User: The target is a rheacalcin-1-like protein from Syngnathus: MQVFHQCALICPPDPQIVPSANKCLSGWLEHDSSCYKKVVTPNGWLGARHHCVWQGGDLLSITTSAEEDFVKRTMGKVTRFWLGLSNQKCDDVWCGFEGGSQKLIWSDGETTTYTNWTSDQFKSADVASCAYVNQGAYRLPGRWMSGSCASSLAYMCKRPQSKSARPWSRC
The starting design is an 85-residue minibinder: NDDDEDSEIGFALTTIWDENGNQLAIVYVALRVSRDKNGRLRARYVQVQAQLAPVSKEDRRRLKEVAKRAAEEELRENGIILEDQ

Predicted complex (target, then binder):
Amino acid sequence: MQVFHQCALICPPDPQIVPSANKCLSGWLEHDSSCYKKVVTPNGWLGARHHCVWQGGDLLSITTSAEEDFVKRTMGKVTRFWLGLSNQKCDDVWCGFEGGSQKLIWSDGETTTYTNWTSDQFKSADVASCAYVNQGAYRLPGRWMSGSCASSLAYMCKRPQSKSARPWSRC
Amino acid sequence: NDDDEDSEIGFALTTIWDENGNQLAIVYVALRVSRDKNGRLRARYVQVQAQLAPVSKEDRRRLKEVAKRAAEEELRENGIILEDQ
């Protein structure tokens, strides 16, 4: 297979500077020890994750029922939104080049056992799948479902207040 | 509790297409960039996320190798030393 490629270092469109104090950036909501940003402009799972990483965070992880209540209140009328949870297989840091696995992985590295699936537990297959919250369901609104990672959904970014990083200074 | 405060986050974007112009992959690269004791820029991968067109398993492995080479070349051209992963 003949292929062509282009790789370029890029600058985020709006670099963020995290204060040294435990404080969320402007436009981010504080809950417990974390900062959250709601994004209603829909994207595929990978593009959504990319946007959150550019903001200094990652796609939403939900580790407790209290966090889930906060998230659902914050997302409000948004009917479906991505979680940072998928069965995508990674080789170390290299994700998205393999099929699915039997293990669900939070993109931010969380290892919690908290779940809120709509029915049976998510079952791994050879095809990568991504999780989302479905607030629009009639019978079990706000439970988690899995689907194609290419679906275009709203999402939420999350970062810890104690973690700091800045965009590459050449920008 | 770590040394993130002395480092920066760098990004690269790789696109891969076939001879007909069809996109086969888009690859988002996040790097932690720092300076060593001699002032040289060094980087390590933090995350590499790919979205691939439907291709064979063999072609997915090929696209991964293309993406690795592309990132290495771009870092080298920018004077950045890639640390072992």
């Amino acid at each position: 297979m003949q292929v062509f490629h282009q790789c370029a270092l890029i600058c985020p469109p709006d670099p963020q500077i995290v204060p040294s104090a435990n404080k969320c950036l402007s436009g981010w909501l504080e809950h417990d020890s974390s900062c959250y940003k709601k994004v209603v402009t829909p994207n595929g799972w990978l593009g959504a994750r990319h946007h959150c990483v550019w903001q200094g965070g990652d796609l939403l992880s939900i580790t407790t029922s209290a966090e889930e209540d906060f998230v659902k209140r914050t997302m409000g009328k948004v009917t479906r939104f991505w979680l940072g949870l998928s069965n995508q297989k990674c080789d170390d840091v290299w994700c998205g080049f393999e099929g699915g696995s039997q293990k669900l992985i939070w993109s931010d590295g969380e290892t919690t056992t908290y779940t809120n699936w709509t029915s049976d537990q998510f079952k791994s297959a050879d095809v990568a799948s991504c999780a989302y919250v479905n607030q629009g369901a009639y019978r079990l609104p706000g439970r988690w479902m899995s689907g194609s990672c290419a679906s275009s959904l709203a999402y939420m970014c999350k970062r810890p207040q104690s973690k700091s990083a800045r965009p590459w200074s050449r920008c | 509790n770590d040394d993130d405060e002395d480092s920066e986050i760098g990004f690269a974007l790789t696109t891969i297409w076939d001879e007909n112009g069809n996109q086969l992959a888009i690859v988002y690269v996040a790097l932690r960039v720092s300076r060593d004791k001699n002032g040289r820029l060094r980087a390590r991968y933090v995350q590499v996320q790919a979205q691939l067109a439907p291709v064979s398993k063999e072609d997915r492995r090929r696209l991964k190798e293309v993406a690795k080479r592309a990132a290495e070349e771009e870092l080298r051209e920018n004077g950045i030393i890639l640390e072992d992963q």
Where does it sit?

Model: Its first strand pairs with the target's strand from Phe4 to Ile10. It also covers the target's helix around Leu46 to Val53, a loop around Val93 to Phe97, and Trp168. All structures and outcomes here are computed predictions, untested by experiment.

User: Does swapping the binder's tyrosine 28 to phenylalanine strengthen or weaken the complex?

Model: It is predicted to strengthen it, and becomes the running best. On the binder's second strand, Tyr28 touches target Leu46 and His50; Phe28 also reaches Ile10, Arg49 and Val53. Dropping the hydroxyl probably suits this partly greasy patch.

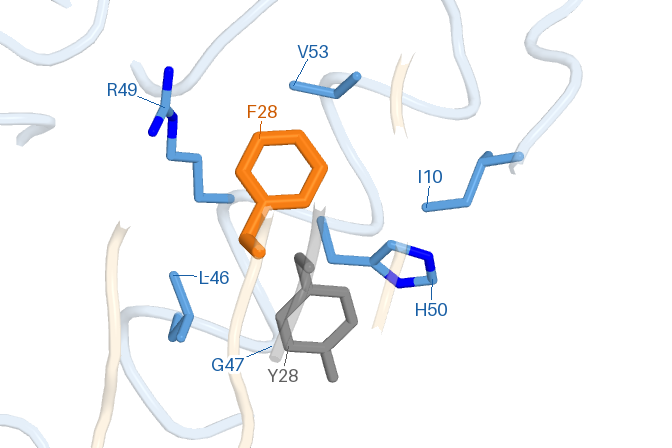
Tyrosine 28 to phenylalanine near target Ile10, His50 and Val53, with the old side chain gray, the new orange and the target blue. Dashes in these pictures mark polar contacts in a single prediction; the description keeps to bonds found in a majority of the models.

User: How would the binder fare with phenylalanine 11 to arginine, isoleucine 26 to leucine, leucine 52 to asparagine and isoleucine 80 to glutamate?

Model: Likely far worse, with no reliable placement. The original residues rest on target Ile10 and Val53, Leu46, Phe97 and Trp168, respectively. Three turn polar or charged, plausibly a poor match for these hydrophobic partners.

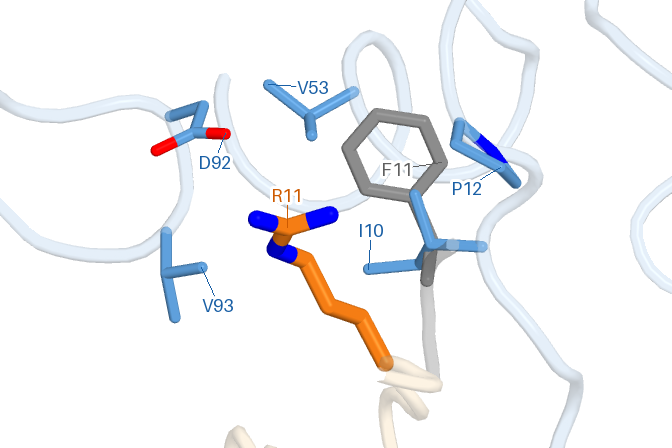
Phenylalanine 11 to arginine near target Ile10, Pro12 and Val53.

User: Is it a stronger or weaker binder with serine 7 to proline, leucine 13 to isoleucine, tryptophan 17 to methionine and alanine 67 to glycine?

Model: A much weaker one, as modelled. Binder Met17 loses target Gln6, and Gly67 stops brushing Trp94 and Phe97, but strand pairing survives. These small changes don't explain the drop.

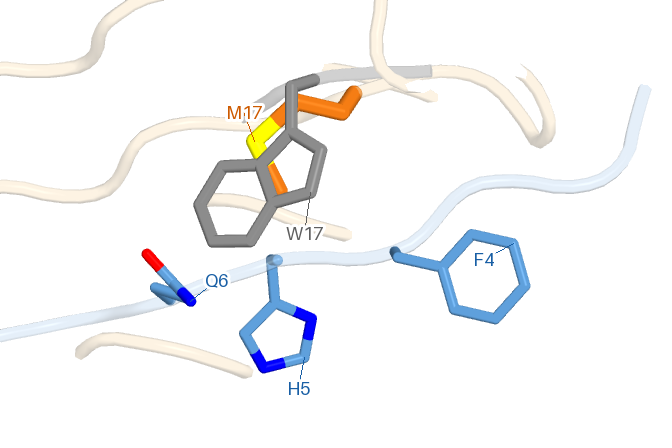
Tryptophan 17 to methionine near target Phe4, His5 and Gln6.

User: Should glutamine 47 to isoleucine count as a gain in binding?

Model: No, it is predicted to lose binding. This binder loop residue trades a hydrogen bond with target Arg49 for contact with Cys95, apparently a poor exchange in this setting.

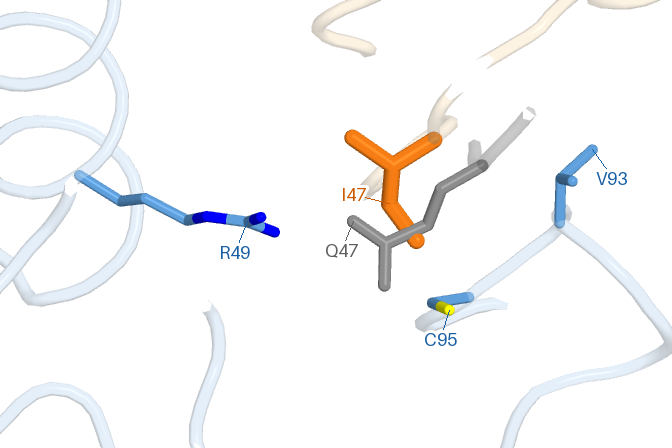
Glutamine 47 to isoleucine near target Arg49, Val93 and Cys95.

User: Do glutamate 19 to aspartate, phenylalanine 28 to tyrosine, glutamine 49 to arginine and lysine 64 to tyrosine strengthen or weaken the complex?

Model: They weaken it greatly in the prediction, leaving its arrangement uncertain. The binder regains the unfavored hydroxyl at 28, loses Lys64's charge opposite target Asp91, and puts arginine where Gln49 hydrogen-bonds to target Arg49 and Gln88. Any could contribute.

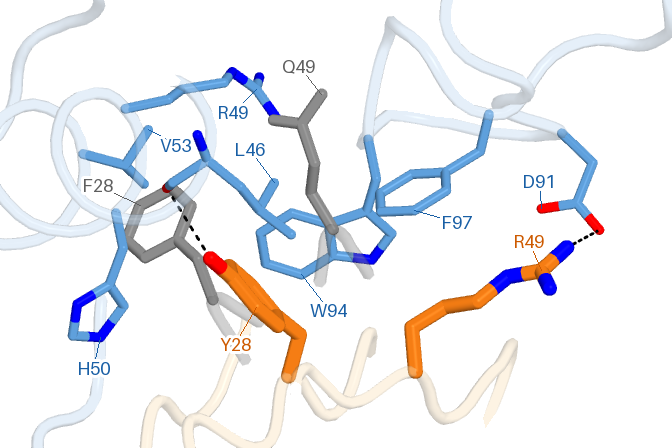
Phenylalanine 28 to tyrosine and glutamine 49 to arginine near target Leu46, Arg49 and His50.

User: How would it fare with phenylalanine 11 to leucine?

Model: Likely on par, so the running best stays. Binder Leu11 keeps the first strand's backbone bond and packing with target Ile10, exchanging Val53 for Pro12. A hydrophobic side chain seems sufficient without a ring.

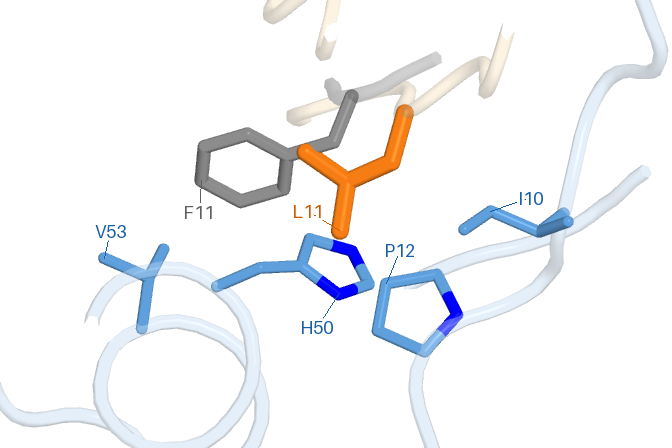
Phenylalanine 11 to leucine near target Ile10, Pro12 and Val53.

User: Does arginine 60 to glutamine make a stronger binder or a weaker one?

Model: Neither; predicted binding is similar, and the swap is dropped. On the binder's helix, Arg60 hydrogen-bonds to target Phe97's backbone, while Gln60 only grazes Phe97 and Glu98. That bond appears dispensable.

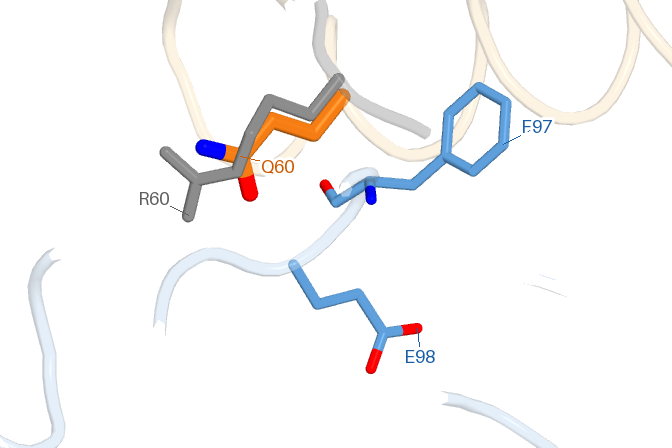
Arginine 60 to glutamine near target Phe97 and Glu98.

User: Is binding gained with phenylalanine 11 to threonine, phenylalanine 28 to aspartate, leucine 41 to arginine and glutamine 49 to leucine?

Model: No, the predicted loss is large, and no dependable pose emerges. The binder gives up both rings against target Ile10 and Val53, along with Gln49's hydrogen-bonding amide. Its Arg41 might also repel target Arg170.

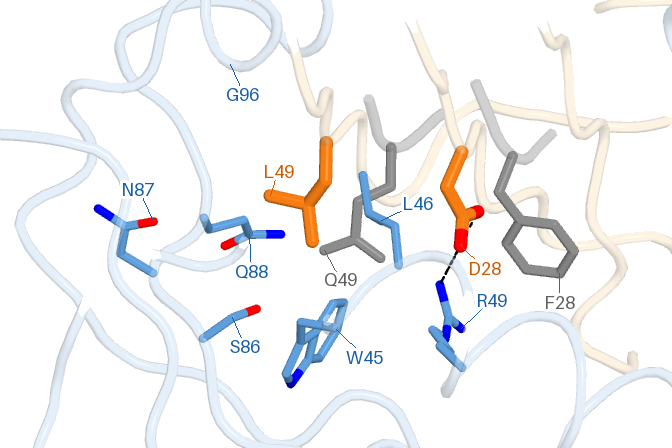
Glutamine 49 to leucine and phenylalanine 28 to aspartate near target Leu46, Arg49 and Gln88.

User: Do phenylalanine 11 to threonine, threonine 14 to isoleucine, phenylalanine 28 to aspartate and glutamate 74 to phenylalanine strengthen or weaken the complex?

Model: They are expected to weaken it sharply. Binder Asp28 forms a salt bridge with target Arg49 but loses the ring's broad packing. Binder Thr11 misses target Val53, and Phe74 cannot hydrogen-bond to Leu9's backbone. The new charge pair apparently cannot compensate.

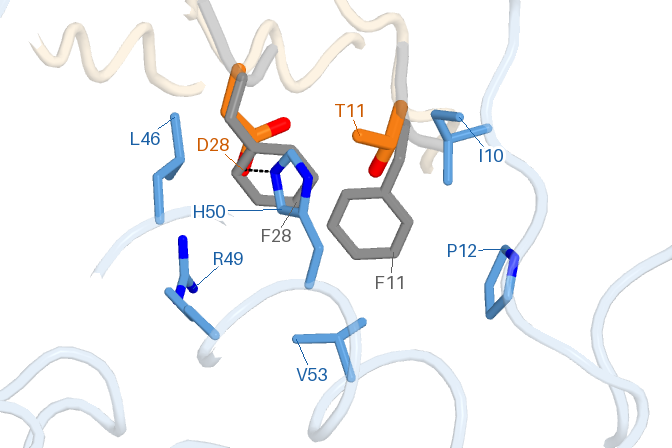
Phenylalanine 11 to threonine and phenylalanine 28 to aspartate near target Ile10, Arg49 and Val53.

User: How would it fare with arginine 35 to lysine, glutamine 47 to glutamate, alanine 70 to glycine and isoleucine 80 to leucine?

Model: Likely far worse. Binder Glu47 makes a salt bridge with target Arg49, but binder Val48 and Ala50 lose their backbone bonds to target Cys95, and Gly70 hardly reaches target His5. The lost pairing may matter, though no swap can be singled out.

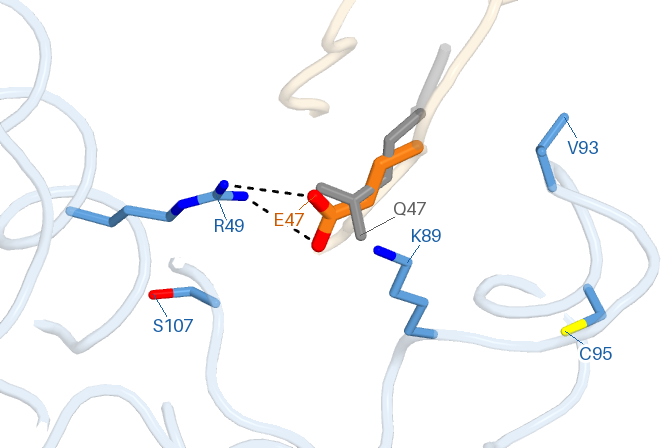
Glutamine 47 to glutamate near target Arg49, Val93 and Cys95.

User: Is it a stronger or weaker binder with glycine 10 to tryptophan, alanine 12 to leucine, alanine 30 to proline and glutamine 47 to isoleucine?

Model: A stronger one by prediction, and the new running best. On the binder's first strand, Trp10 covers target Leu9, Cys11 and Cys171, which glycine cannot, and Leu12 adds Cys7. Binder Pro30 skims target Arg49, while Ile47 makes a backbone hydrogen bond with Arg49 and meets Ile105 and Ser107. Added hydrophobic packing probably helps. Since Ile47 alone fares worse, the credit belongs to the combination.

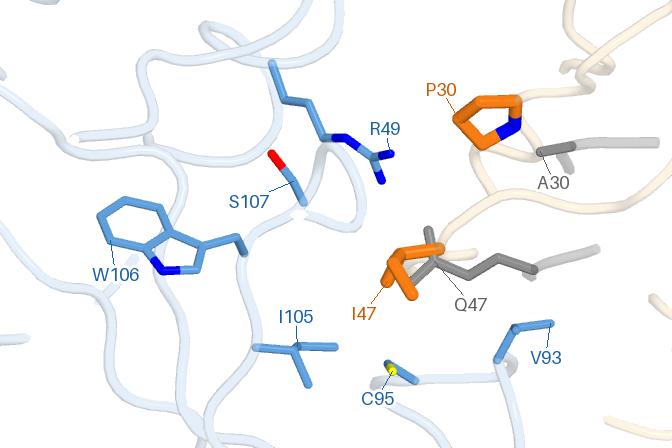
Glutamine 47 to isoleucine and alanine 30 to proline near target Arg49, Ile105 and Ser107.

User: Is binding gained with glutamate 8 to alanine, glutamate 19 to glutamine, glutamine 51 to asparagine and arginine 62 to glutamine?

Model: No, the prediction is about neutral, so none is kept. Binder Ala8 loses hydrogen bonds to target Ser169 but still touches Trp168, and Gln62 retains the bond to target Met1. These polar side chains seem replaceable.

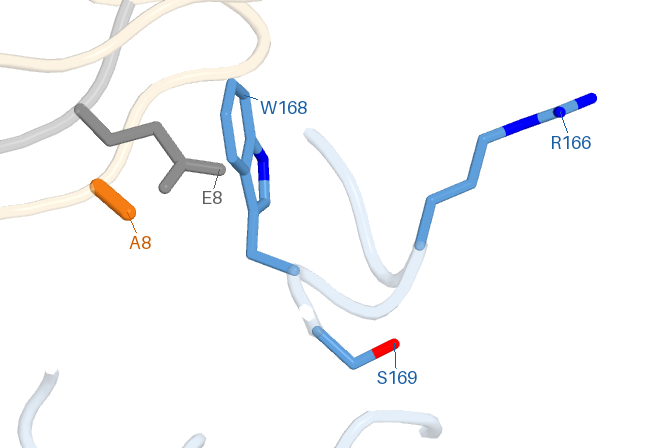
Glutamate 8 to alanine near target Arg166, Trp168 and Ser169.

User: Does tryptophan 17 to threonine strengthen or weaken the complex?

Model: It strengthens the modelled complex and joins the running best. Binder Thr17 keeps the backbone bond to target Phe4 but sheds the ring's packing on Phe4, His5 and Gln6. Elsewhere, binder Leu13 gains target Ile10, and Pro30 gains Val53. Perhaps a small, strand-favoring residue lets the pairing settle better.

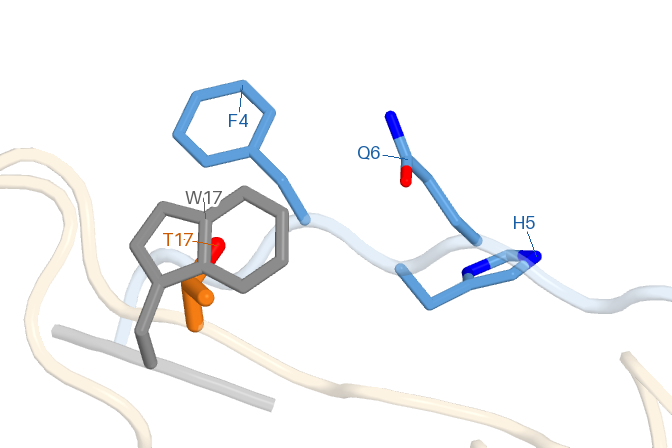
Tryptophan 17 to threonine near target Phe4, His5 and Gln6.

User: How would it fare with aspartate 6 to methionine?

Model: Likely about level, leaving the running best unchanged. This binder loop residue loses its hydrogen bond to target Lys163's backbone but stays against Trp168, suggesting the bond contributes little.

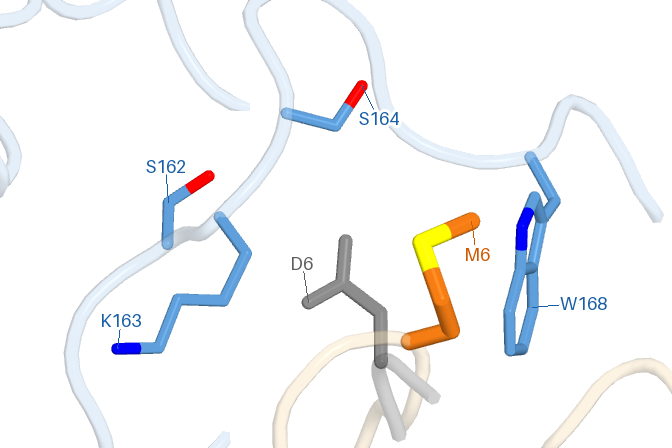
Aspartate 6 to methionine near target Lys163 and Trp168.

User: Does glutamine 49 to phenylalanine make a stronger binder or a weaker one?

Model: A far weaker one, as computed. On the binder's fourth strand, Gln49 lies against target Leu46 and hydrogen-bonds to Gln88. With Phe49, the binder shifts and the ring finds no stable partner. The site probably needs the slimmer, polar amide.

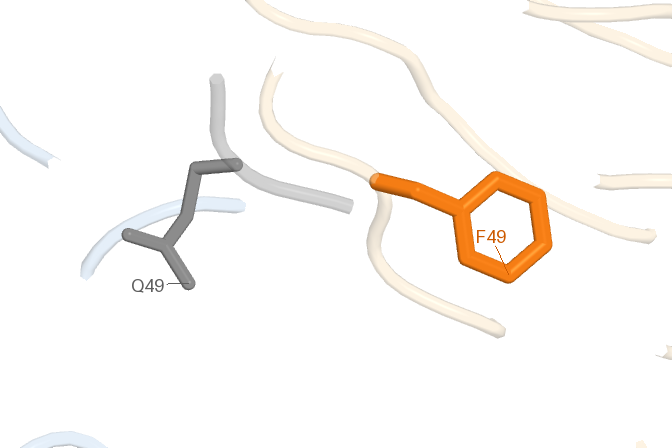
Glutamine 49 to phenylalanine, with the old binder overlaid on the new pose and no target residue close enough to draw.

User: Which design is best overall?

Model: The one carrying Trp10, Leu12, Thr17, Phe28, Pro30 and Ile47: NDDDEDSEIWFLLTTITDENGNQLAIVFVPLRVSRDKNGRLRARYVIVQAQLAPVSKEDRRRLKEVAKRAAEEELRENGIILEDQ
It is predicted to bind far better than the start, with a confidently modelled interface.

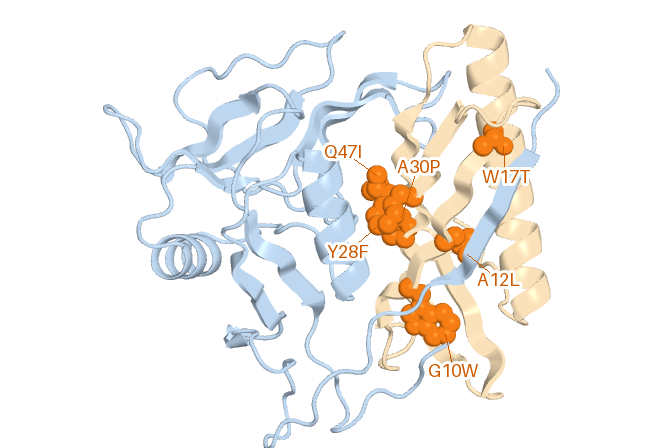
The final complex, with the target pale blue, the binder pale orange and the changed side chains as orange spheres.

User: What does this target want from a binder?

Model: The predictions favor backbone pairing along target Phe4 to Ile10 and at Val93 and Cys95, supported by hydrophobic packing. On the binder, that means phenylalanine at 28 against the target's helix, phenylalanine or leucine at 11 over target Ile10, and threonine rather than tryptophan at 17. Binder Trp10, Leu12, Pro30 and Ile47 are favored as a set, and position 49 prefers glutamine, bonded to target Gln88. Polar contacts from binder positions 6, 8 and 60 look optional.

The predictions argue against tyrosine at binder position 28, phenylalanine at 49, and isoleucine at 47 without its accompanying swaps. Charges at hydrophobic contacts and glycines in the binder's helix also look risky, though that evidence comes only from combined swaps.